# Mutating a minibinder against Halomonas diamine N-acetyltransferase

The target was diamine N-acetyltransferase from Halomonas.

Target sequence: MKISLEPITKHNWDQVARLKVSDEQRQFVADNAYSIAESLFSEHSVARAICVGGEPVGFIMYESLAYAGKPREFNIYRLMVGRDFQHCGIGRKGMRLTLDALLEQEGARRITVCYVPGNDVASDFYKSLGFREVGVSNAEMVAEIVAETTTDASSSDLHC

Starting binder sequence: MSEEEEKKAKEIIEKLFEAVEETKNMSYEERKEYWKELKKELEKEYKDSEFFKELMKRMKKYGF

Modelled complex:
């Protein structure tokens, strides 16, 4: 299964906005449309389609906190996979691709996510990706990945 | 969201994609002015749209 992150364009945005969700997730479909519009207005937010074989099946959105004076900090605040494509690891792979891009291409020093406190499924999911819970803020659990300041990848290369 | 609100949302988003295309070769100052004027036009036409009002609320953190 070839999973990629693709730009959301005038040609595919409606497909992304209409990704089928469960009844308890209907507000999230509307939030896809809001998120797409937000990303077009703001230079600090980025929306991407999660694609399988070039076909949009999910959505991820993140923001740079540069508007708040923290240009190396990012928050991933939207991740969804269409109902028909769930349980195939697509969300995990999309998140992994995003984390790699932020850490390797964007120079991220801190990446955060937020979720409902007590949501063990979300907690286990993010912890398995390397996030560590740091506390509750505005009634949401905050978890983070902090980039190593000594460039561990370079150190690894030296050990070879 | 009603069918009428969905049509307004689609119209707004299509205008935003057009604006991105129109501004891609502009300077920072030209883009800033274009987007400011576009926001005024959208406010005039869609001020009663639930989609537009919520979008503007989300954009406040970015200085809109």
């Amino acid at each position: 299964m070839k999973i990629s992150l693709e730009p959301i364009t005038k040609h595919n945005w409606d497909q992304v906005a209409r990704l089928k969700v469960s009844d308890e997730q209907r507000q999230f479909v509307a939030d896809n449309a809001y998120s797409i519009a937000e990303s077009l207005f703001s230079e600090h937010s980025v929306a991407r389609a999660i694609c399988v074989g070039g076909e949009p099946v999910g959505f991820i959105m993140y923001e740079s906190l540069a508007y708040a004076g923290k240009p190396r900090e990012f928050n991933i605040y939207r991740l969804m996979v269409g109902r028909d494509f769930q349980h195939c690891g697509i969300g995990r792979k999309g998140m992994r691709l995003t984390l790699d891009a932020l850490l390797e291409q964007e120079g991220a020093r801190r990446i955060t996510v937020c979720y409902v406190p007590g949501n063990d499924v979300a907690s286990d999911f993010y912890k398995s990706l390397g996030f560590r819970e740091v506390g509750v803020s505005n009634a949401e659990m905050v978890a983070e990945i902090v980039a190593e300041t000594t460039t561990d990848a370079s150190s690894s290369d030296l050990h070879c | 969201m009603s069918e009428e609100e969905e049509k307004k949302a689609k119209e707004i988003i299509e205008k935003l994609f057009e604006a991105v295309e129109e501004t891609k070769n502009m300077s920072y100052e030209e883009r800033k002015e274009y987007w400011k004027e576009l926001k005024k036009e959208l406010e005039k036409e869609y001020k009663d749209s639930e989609f537009f009002k919520e979008l503007m609320k989300r954009m406040k953190k970015y200085g809109f």

Every structure and binding outcome described here was predicted by computer, and none was measured.

## Mutant 1: L16D

L16D appeared to impair predicted binding to the target. In the binder's first helix, L16 had rested against target A37, L40 and F41. Aspartate kept L40 and F41 but no longer reached A37, and binder F17 lost touch with target I36. A short, charged side chain probably paid a price for giving up water on this nonpolar patch. The starting binder remained the best design so far.

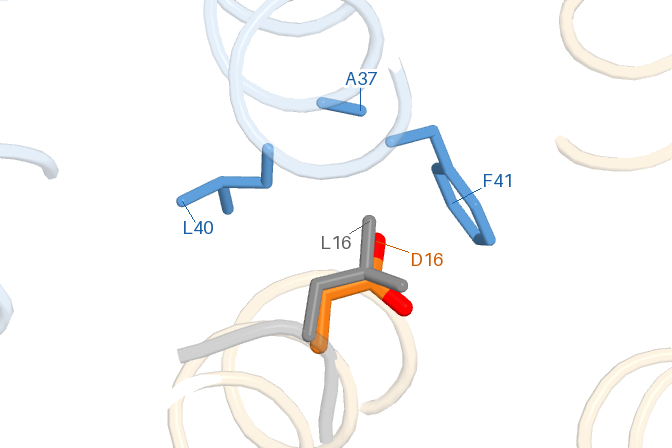
L16D beside target A37, L40 and F41, with the old side chain in gray, the new one in orange and the target's residues in blue. Throughout, dashed lines are the polar contacts of just the one model drawn; only those that persist from model to model count as bonds in the text.

## Mutant 2: M56N

With M56N, modelled target engagement improved over the best design so far. M56, in the binder's third helix, had touched target F41, whereas asparagine made no lasting contact. Elsewhere, binder K10 gained a salt bridge to target D14, binder W35 reached target L40, and binder R58 switched from target D31 to E38. Binder L16 and F51 lost target F41 and A37, respectively. The benefit may therefore have come indirectly, as the interface resettled. M56N was carried forward.

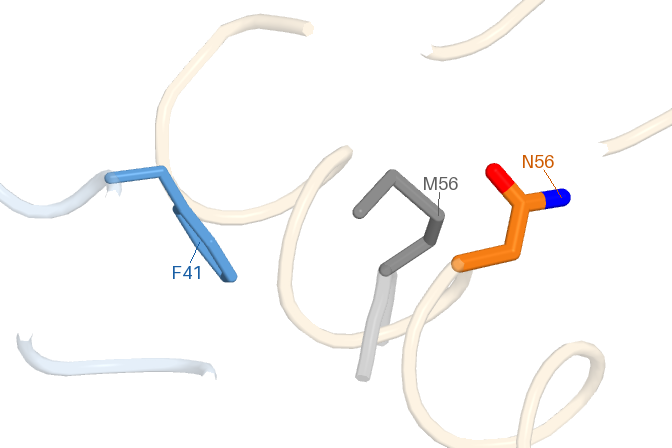
M56N shown with target F41.

## Mutant 3: L16D, E50K and F51R

For the mutant with L16D, E50K and F51R, predicted affinity declined sharply. Binder L16 had covered target A37 and L40. In the third helix, F51 had lain against target A33 and Y34, while E50 only grazed Y34. The mutant could not be placed reliably, so its contacts were unknown. Putting charges at two hydrophobic contact positions was a plausible cause, but no single mutation could be blamed. All three were dropped.

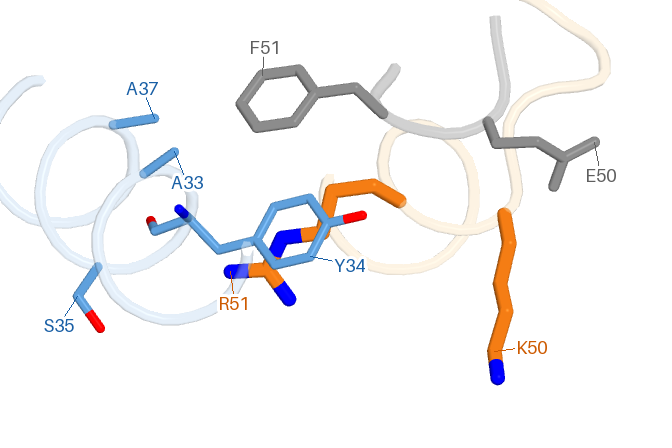
F51R and E50K laid onto the earlier design's pose, with target A33, Y34, S35 and A37.

## Mutant 4: E54V, L55M and Y62K

The binder was changed by E54V, L55M and Y62K, and weaker predicted binding followed. In the third helix, V54 still touched target Y34, and M55 still touched target A37 and F41. Binder Y62 had hydrogen-bonded to target E38 and S45 while leaning on E38, F41 and S42. Lysine stayed against E38 and formed salt bridges with target E38 and E63, but gave up the other partners. Charge pairing may have been a poor substitute for the ring and its hydroxyl, although Y62K was never tested alone. None was kept.

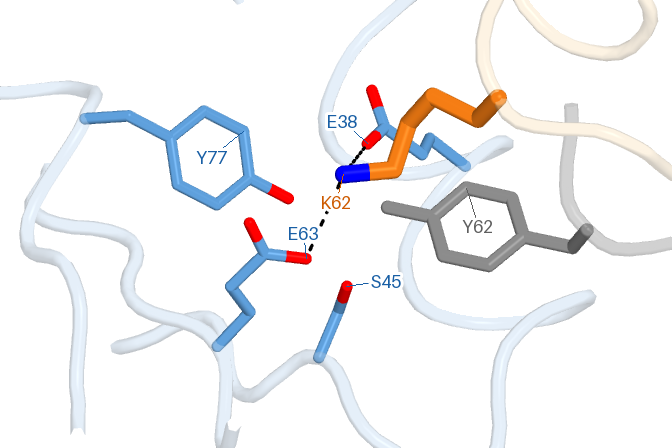
Y62K with target E38, S45, E63 and Y77, the old binder laid onto the new pose.

## Mutant 5: F17I

Introducing F17I into the best design so far greatly loosened its predicted grip. From the first helix, F17 had nestled among target I8, T9, K10, W13, I36 and L40. Isoleucine retained K10, W13 and L40 but missed the rest, and new polar links from binder K61 and Y62 to target E63 did not compensate. Since isoleucine is also hydrophobic, the site probably favored the reach and flat shape of the ring. F17 stayed.

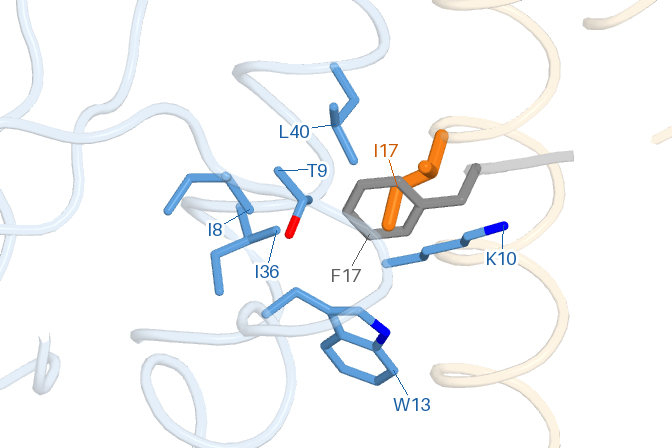
F17I among target I8, T9, K10, W13, I36 and L40.

## Mutant 6: E14Y, F17D and E50Q

For E14Y, F17D and E50Q, computed binding was far down. Binder E14 and E50 had only brushed target W13 and Y34, respectively, whereas binder F17 had filled the site around target W13, I36 and L40. No dependable arrangement emerged for the new complex. Trading the ring for a carboxylate was the likeliest cause, given mutant 5, though the other mutations may have contributed. The set was discarded.

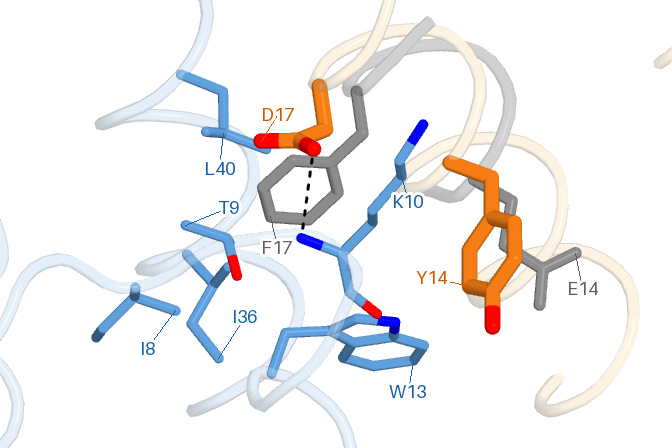
F17D and E14Y with target I8, T9, K10, W13, I36 and L40.

## Mutant 7: E14Q, L16Y and Y28M

Together, E14Q, L16Y and Y28M appeared to impair predicted binding severely. Binder Q14 gained a hydrogen bond to target W13, and M28, in the second helix, touched target E43 as tyrosine had. Binder Y16 met target F41 but abandoned leucine's partners, A37 and L40. The bulkier ring may have fitted that patch badly, although its effect was not isolated. Even with an added salt bridge from binder K61 to target E38, the mutant was not retained.

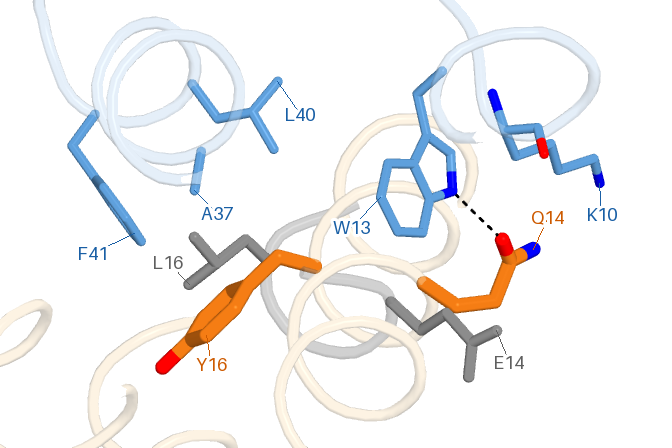
L16Y and E14Q with target K10, W13, A37, L40 and F41.

## Mutant 8: L16R

The effect of L16R was a large reduction in modelled target engagement. Arginine lay along target L40 and F41 and hydrogen-bonded to the L40 backbone, but left A37. Nearby contacts rearranged: binder I13 moved from target A33 to A37, binder V20 lost target L40, and binder R31 lost its salt bridge to target E43. As with aspartate and tyrosine, a more polar side chain of a different size seemed to suit this spot less than leucine, which was kept.

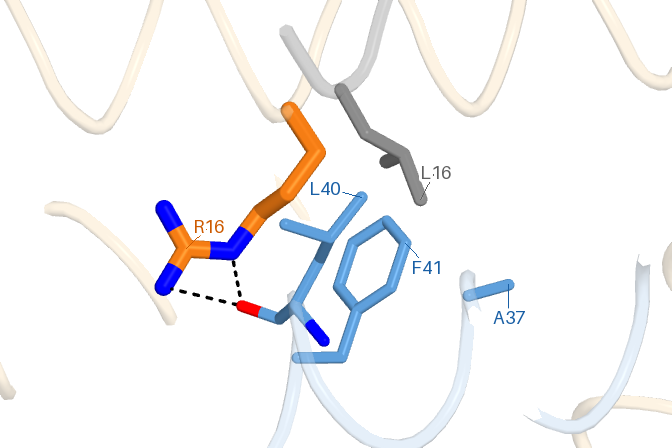
L16R beside target A37, L40 and F41.

## Mutant 9: E6K, A9T and K10A

For the mutant with E6K, A9T and K10A, all in the first helix, predicted affinity held steady. Binder E6 had paired with target R18 and touched F28, while lysine put a like charge near R18. Binder A10 kept target W13 but shed both lysine's salt bridge to D14 and its unfavorable closeness to R18. Position 9 had no consistent contact either way. The charge effects may have partly offset one another, or mattered little here. The mutations were not adopted.

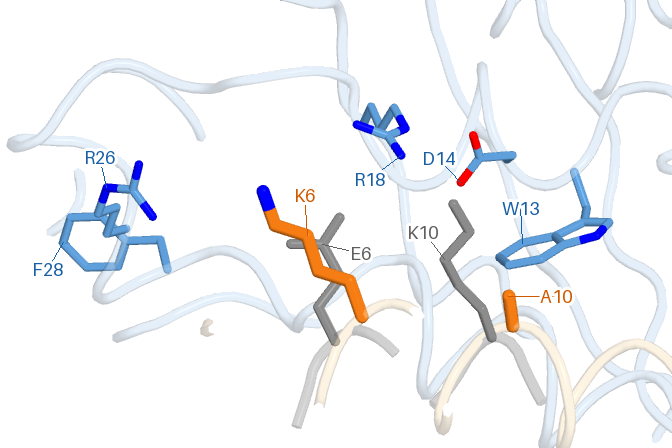
K10A and E6K with target W13, D14, R18, R26 and F28.

## Mutant 10: E6D, F17A and V20R

The binder received E6D, F17A and V20R, and its predicted binding suffered. Binder D6 preserved the salt bridge to target R18 but lost F28. Binder A17 only skimmed target L40, vacating the ring's site, while binder R20 kept valine's contact with L40 and added a hydrogen bond to its backbone. Losing the ring probably hurt, though the contacts did not establish why the decline was smaller than with F17I alone. All three were left behind.

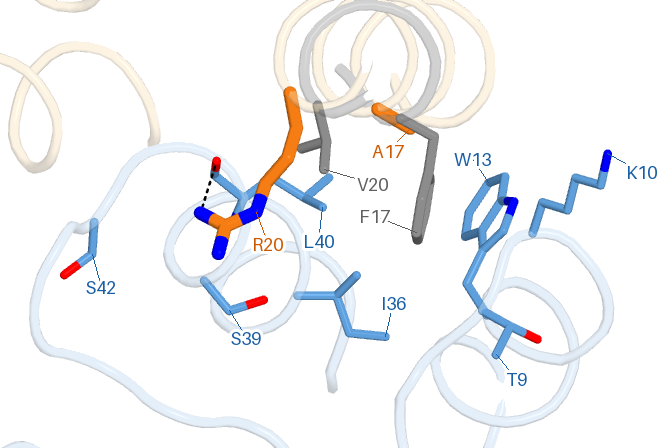
F17A and V20R with target T9, K10, W13, I36, S39, L40 and S42.

## Mutant 11: E6Q, R31K and L55Y

Grafting E6Q, R31K and L55Y onto the best design so far loosened its modelled hold. Binder Q6 and K31 lacked their predecessors' salt bridges to target R18 and E43, respectively. In the third helix, Y55 stayed on target A37 and hydrogen-bonded to its backbone, but lost F41. Salt bridges from binder K10 and R58 also disappeared. The cost could have come from lost charge pairs, the larger ring, or both. The mutant was set aside.

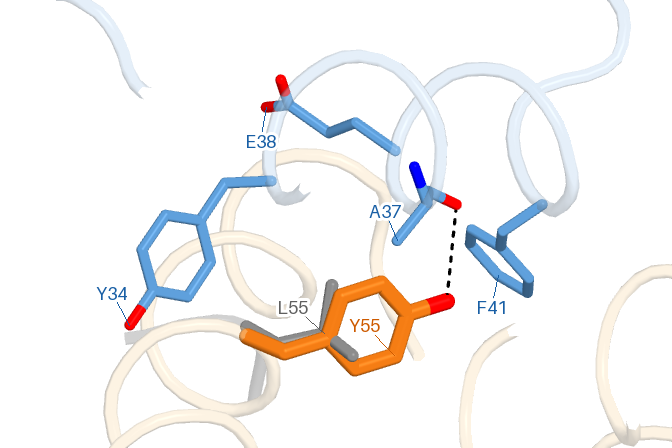
L55Y beside target Y34, A37, E38 and F41.

## Mutant 12: L16R, E50Q and M59K

With L16R, E50Q and M59K, expected binding was down. Binder R16 held target L40 but not A37, K59 lost methionine's contact with target F41, and Q50 made no regular contact. The whole binder shifted, gaining a salt bridge from its E6 to target K20 while its F17 and V20 left target L40. The new placement may explain why the loss was milder than with L16R alone. Nothing was carried forward.

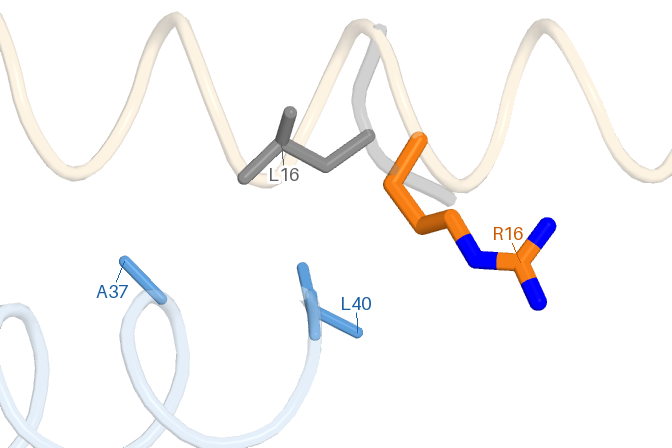
L16R shown with target A37 and L40.

## Mutant 13: L55E

L55E appeared to weaken predicted binding greatly. Binder L55 had sat against target A37 and F41. Glutamate kept both and even hydrogen-bonded to the backbone of target E38, but brought its negative charge close to that residue's own. The salt bridge from binder R31 to target E43 was also lost. Repulsion and partial burial of a charge probably outweighed the added contacts, so leucine stayed.

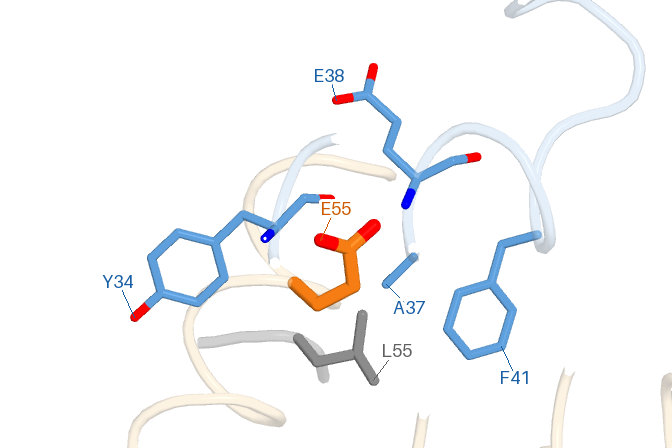
L55E beside target Y34, A37, E38 and F41.

## Mutant 14: R31H

R31H reduced computed target engagement relative to the best design so far. From the binder's second helix, R31 had formed a salt bridge with target E43. Histidine, shorter and mostly uncharged at neutral pH, scarcely reached it. No other contact changed, which suggested that a positive partner for E43 was valuable. R31 was retained.

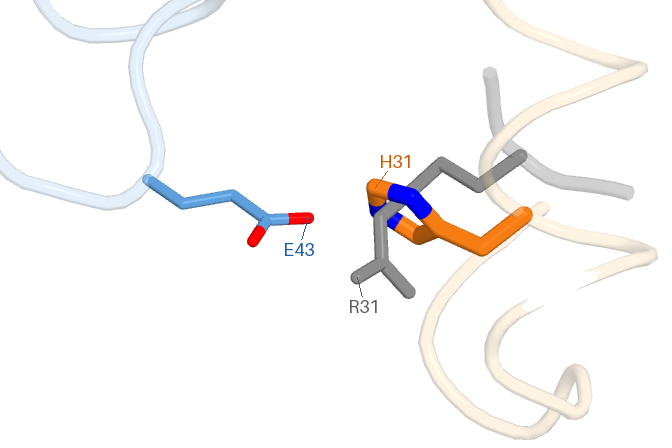
R31H shown with target E43.

## Mutant 15: Y28K, K57R and M59L

For the mutant with Y28K, K57R and M59L, predicted affinity improved. Binder Y28 had simply rested against target E43, whereas lysine formed a salt bridge with it, taking over from binder R31. In the third helix, L59 kept methionine's contact with target F41 and added E38, while position 57 had no stable contact before or after.

Around them, binder L16 and K39 gained target F41 as binder L55 moved from F41 to E38. The new charge pair and the altered packing may both have helped, but no mutation was tested separately. All three joined M56N in the best design so far.

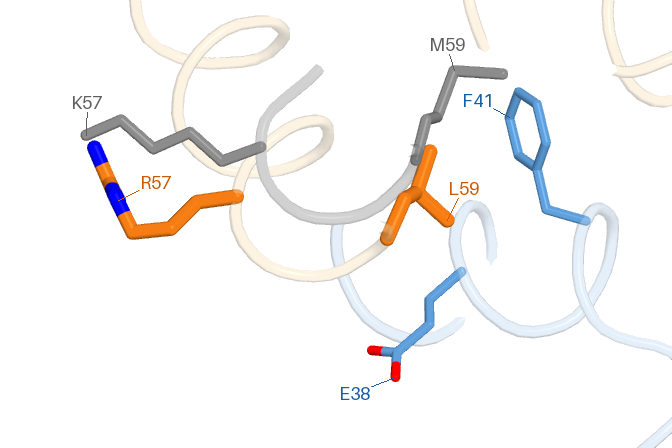
M59L and K57R with target E38 and F41.

## Mutant 16: M1Y

Adding M1Y to the best design so far loosened its predicted grip. At the binder's N-terminus, methionine had lain against target F28 and A30. Tyrosine left both and hydrogen-bonded to target Y34 instead. That bond, which would compete with water, was perhaps worth less than the flexible nonpolar contact it replaced. M1 was kept.

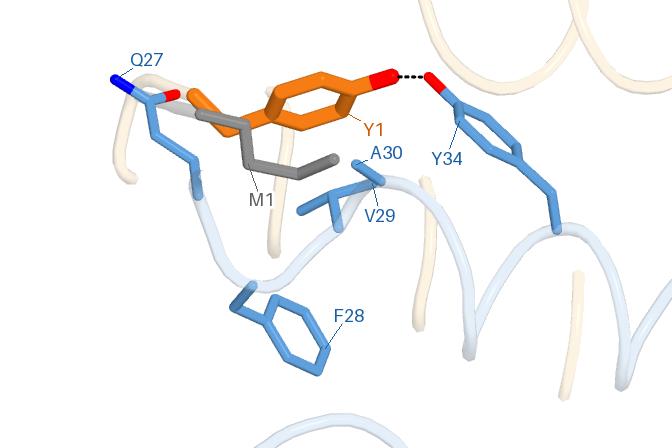
M1Y with target Q27, F28, V29, A30 and Y34.

## Mutant 17: R58H

For R58H, the prediction was that binding went down. In the third helix, R58 had formed a salt bridge with target D31 while resting on Y34. Histidine preserved only the Y34 contact. Binder K61 gained target Y67, and binder Y62 gained target H44 and S45, but these apparently did not make up for the missing charge pair. The mutation was dropped.

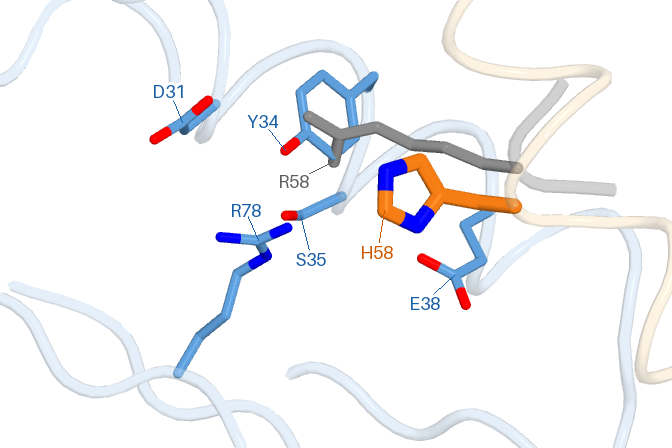
R58H with target D31, Y34, S35, E38 and R78.

## The final design and what the target favors

The best design overall was mutant 15, which carried Y28K, M56N, K57R and M59L. Its interface was modelled with confidence, and its predicted binding was far better than that of the starting binder.

Final binder sequence: MSEEEEKKAKEIIEKLFEAVEETKNMSKEERKEYWKELKKELEKEYKDSEFFKELNRRLKKYGF

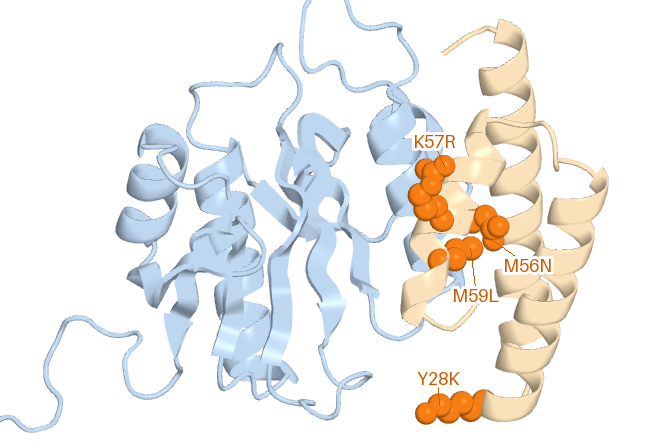
The whole final complex, with the target in pale blue, the binder in pale orange and the side chains that differ from the start as orange spheres.

The predictions favored a hydrophobic center on the binder: phenylalanine at 17 for the site around target W13, I36 and L40, and leucine at 16 for target A37, L40 and F41. Binder F51, L55 and L59 extended this surface along the same target helix, although changes at 51 and 59 were only tested in combination. At position 56, asparagine was preferred to methionine despite making no lasting contact.

Around that center, the predictions favored long, positive side chains facing target acids, with binder R58 near target D31 and binder K28 or R31 near target E43. They also favored methionine at binder position 1 and, less certainly, tyrosine at 62 to hydrogen-bond with target E38. The changes to avoid were charged or bulkier residues at 16 and 55, loss of the ring at 17, and histidine in place of a salt-bridging arginine. Extra hydrogen bonds repeatedly failed to rescue predicted binding when nonpolar contacts were given up.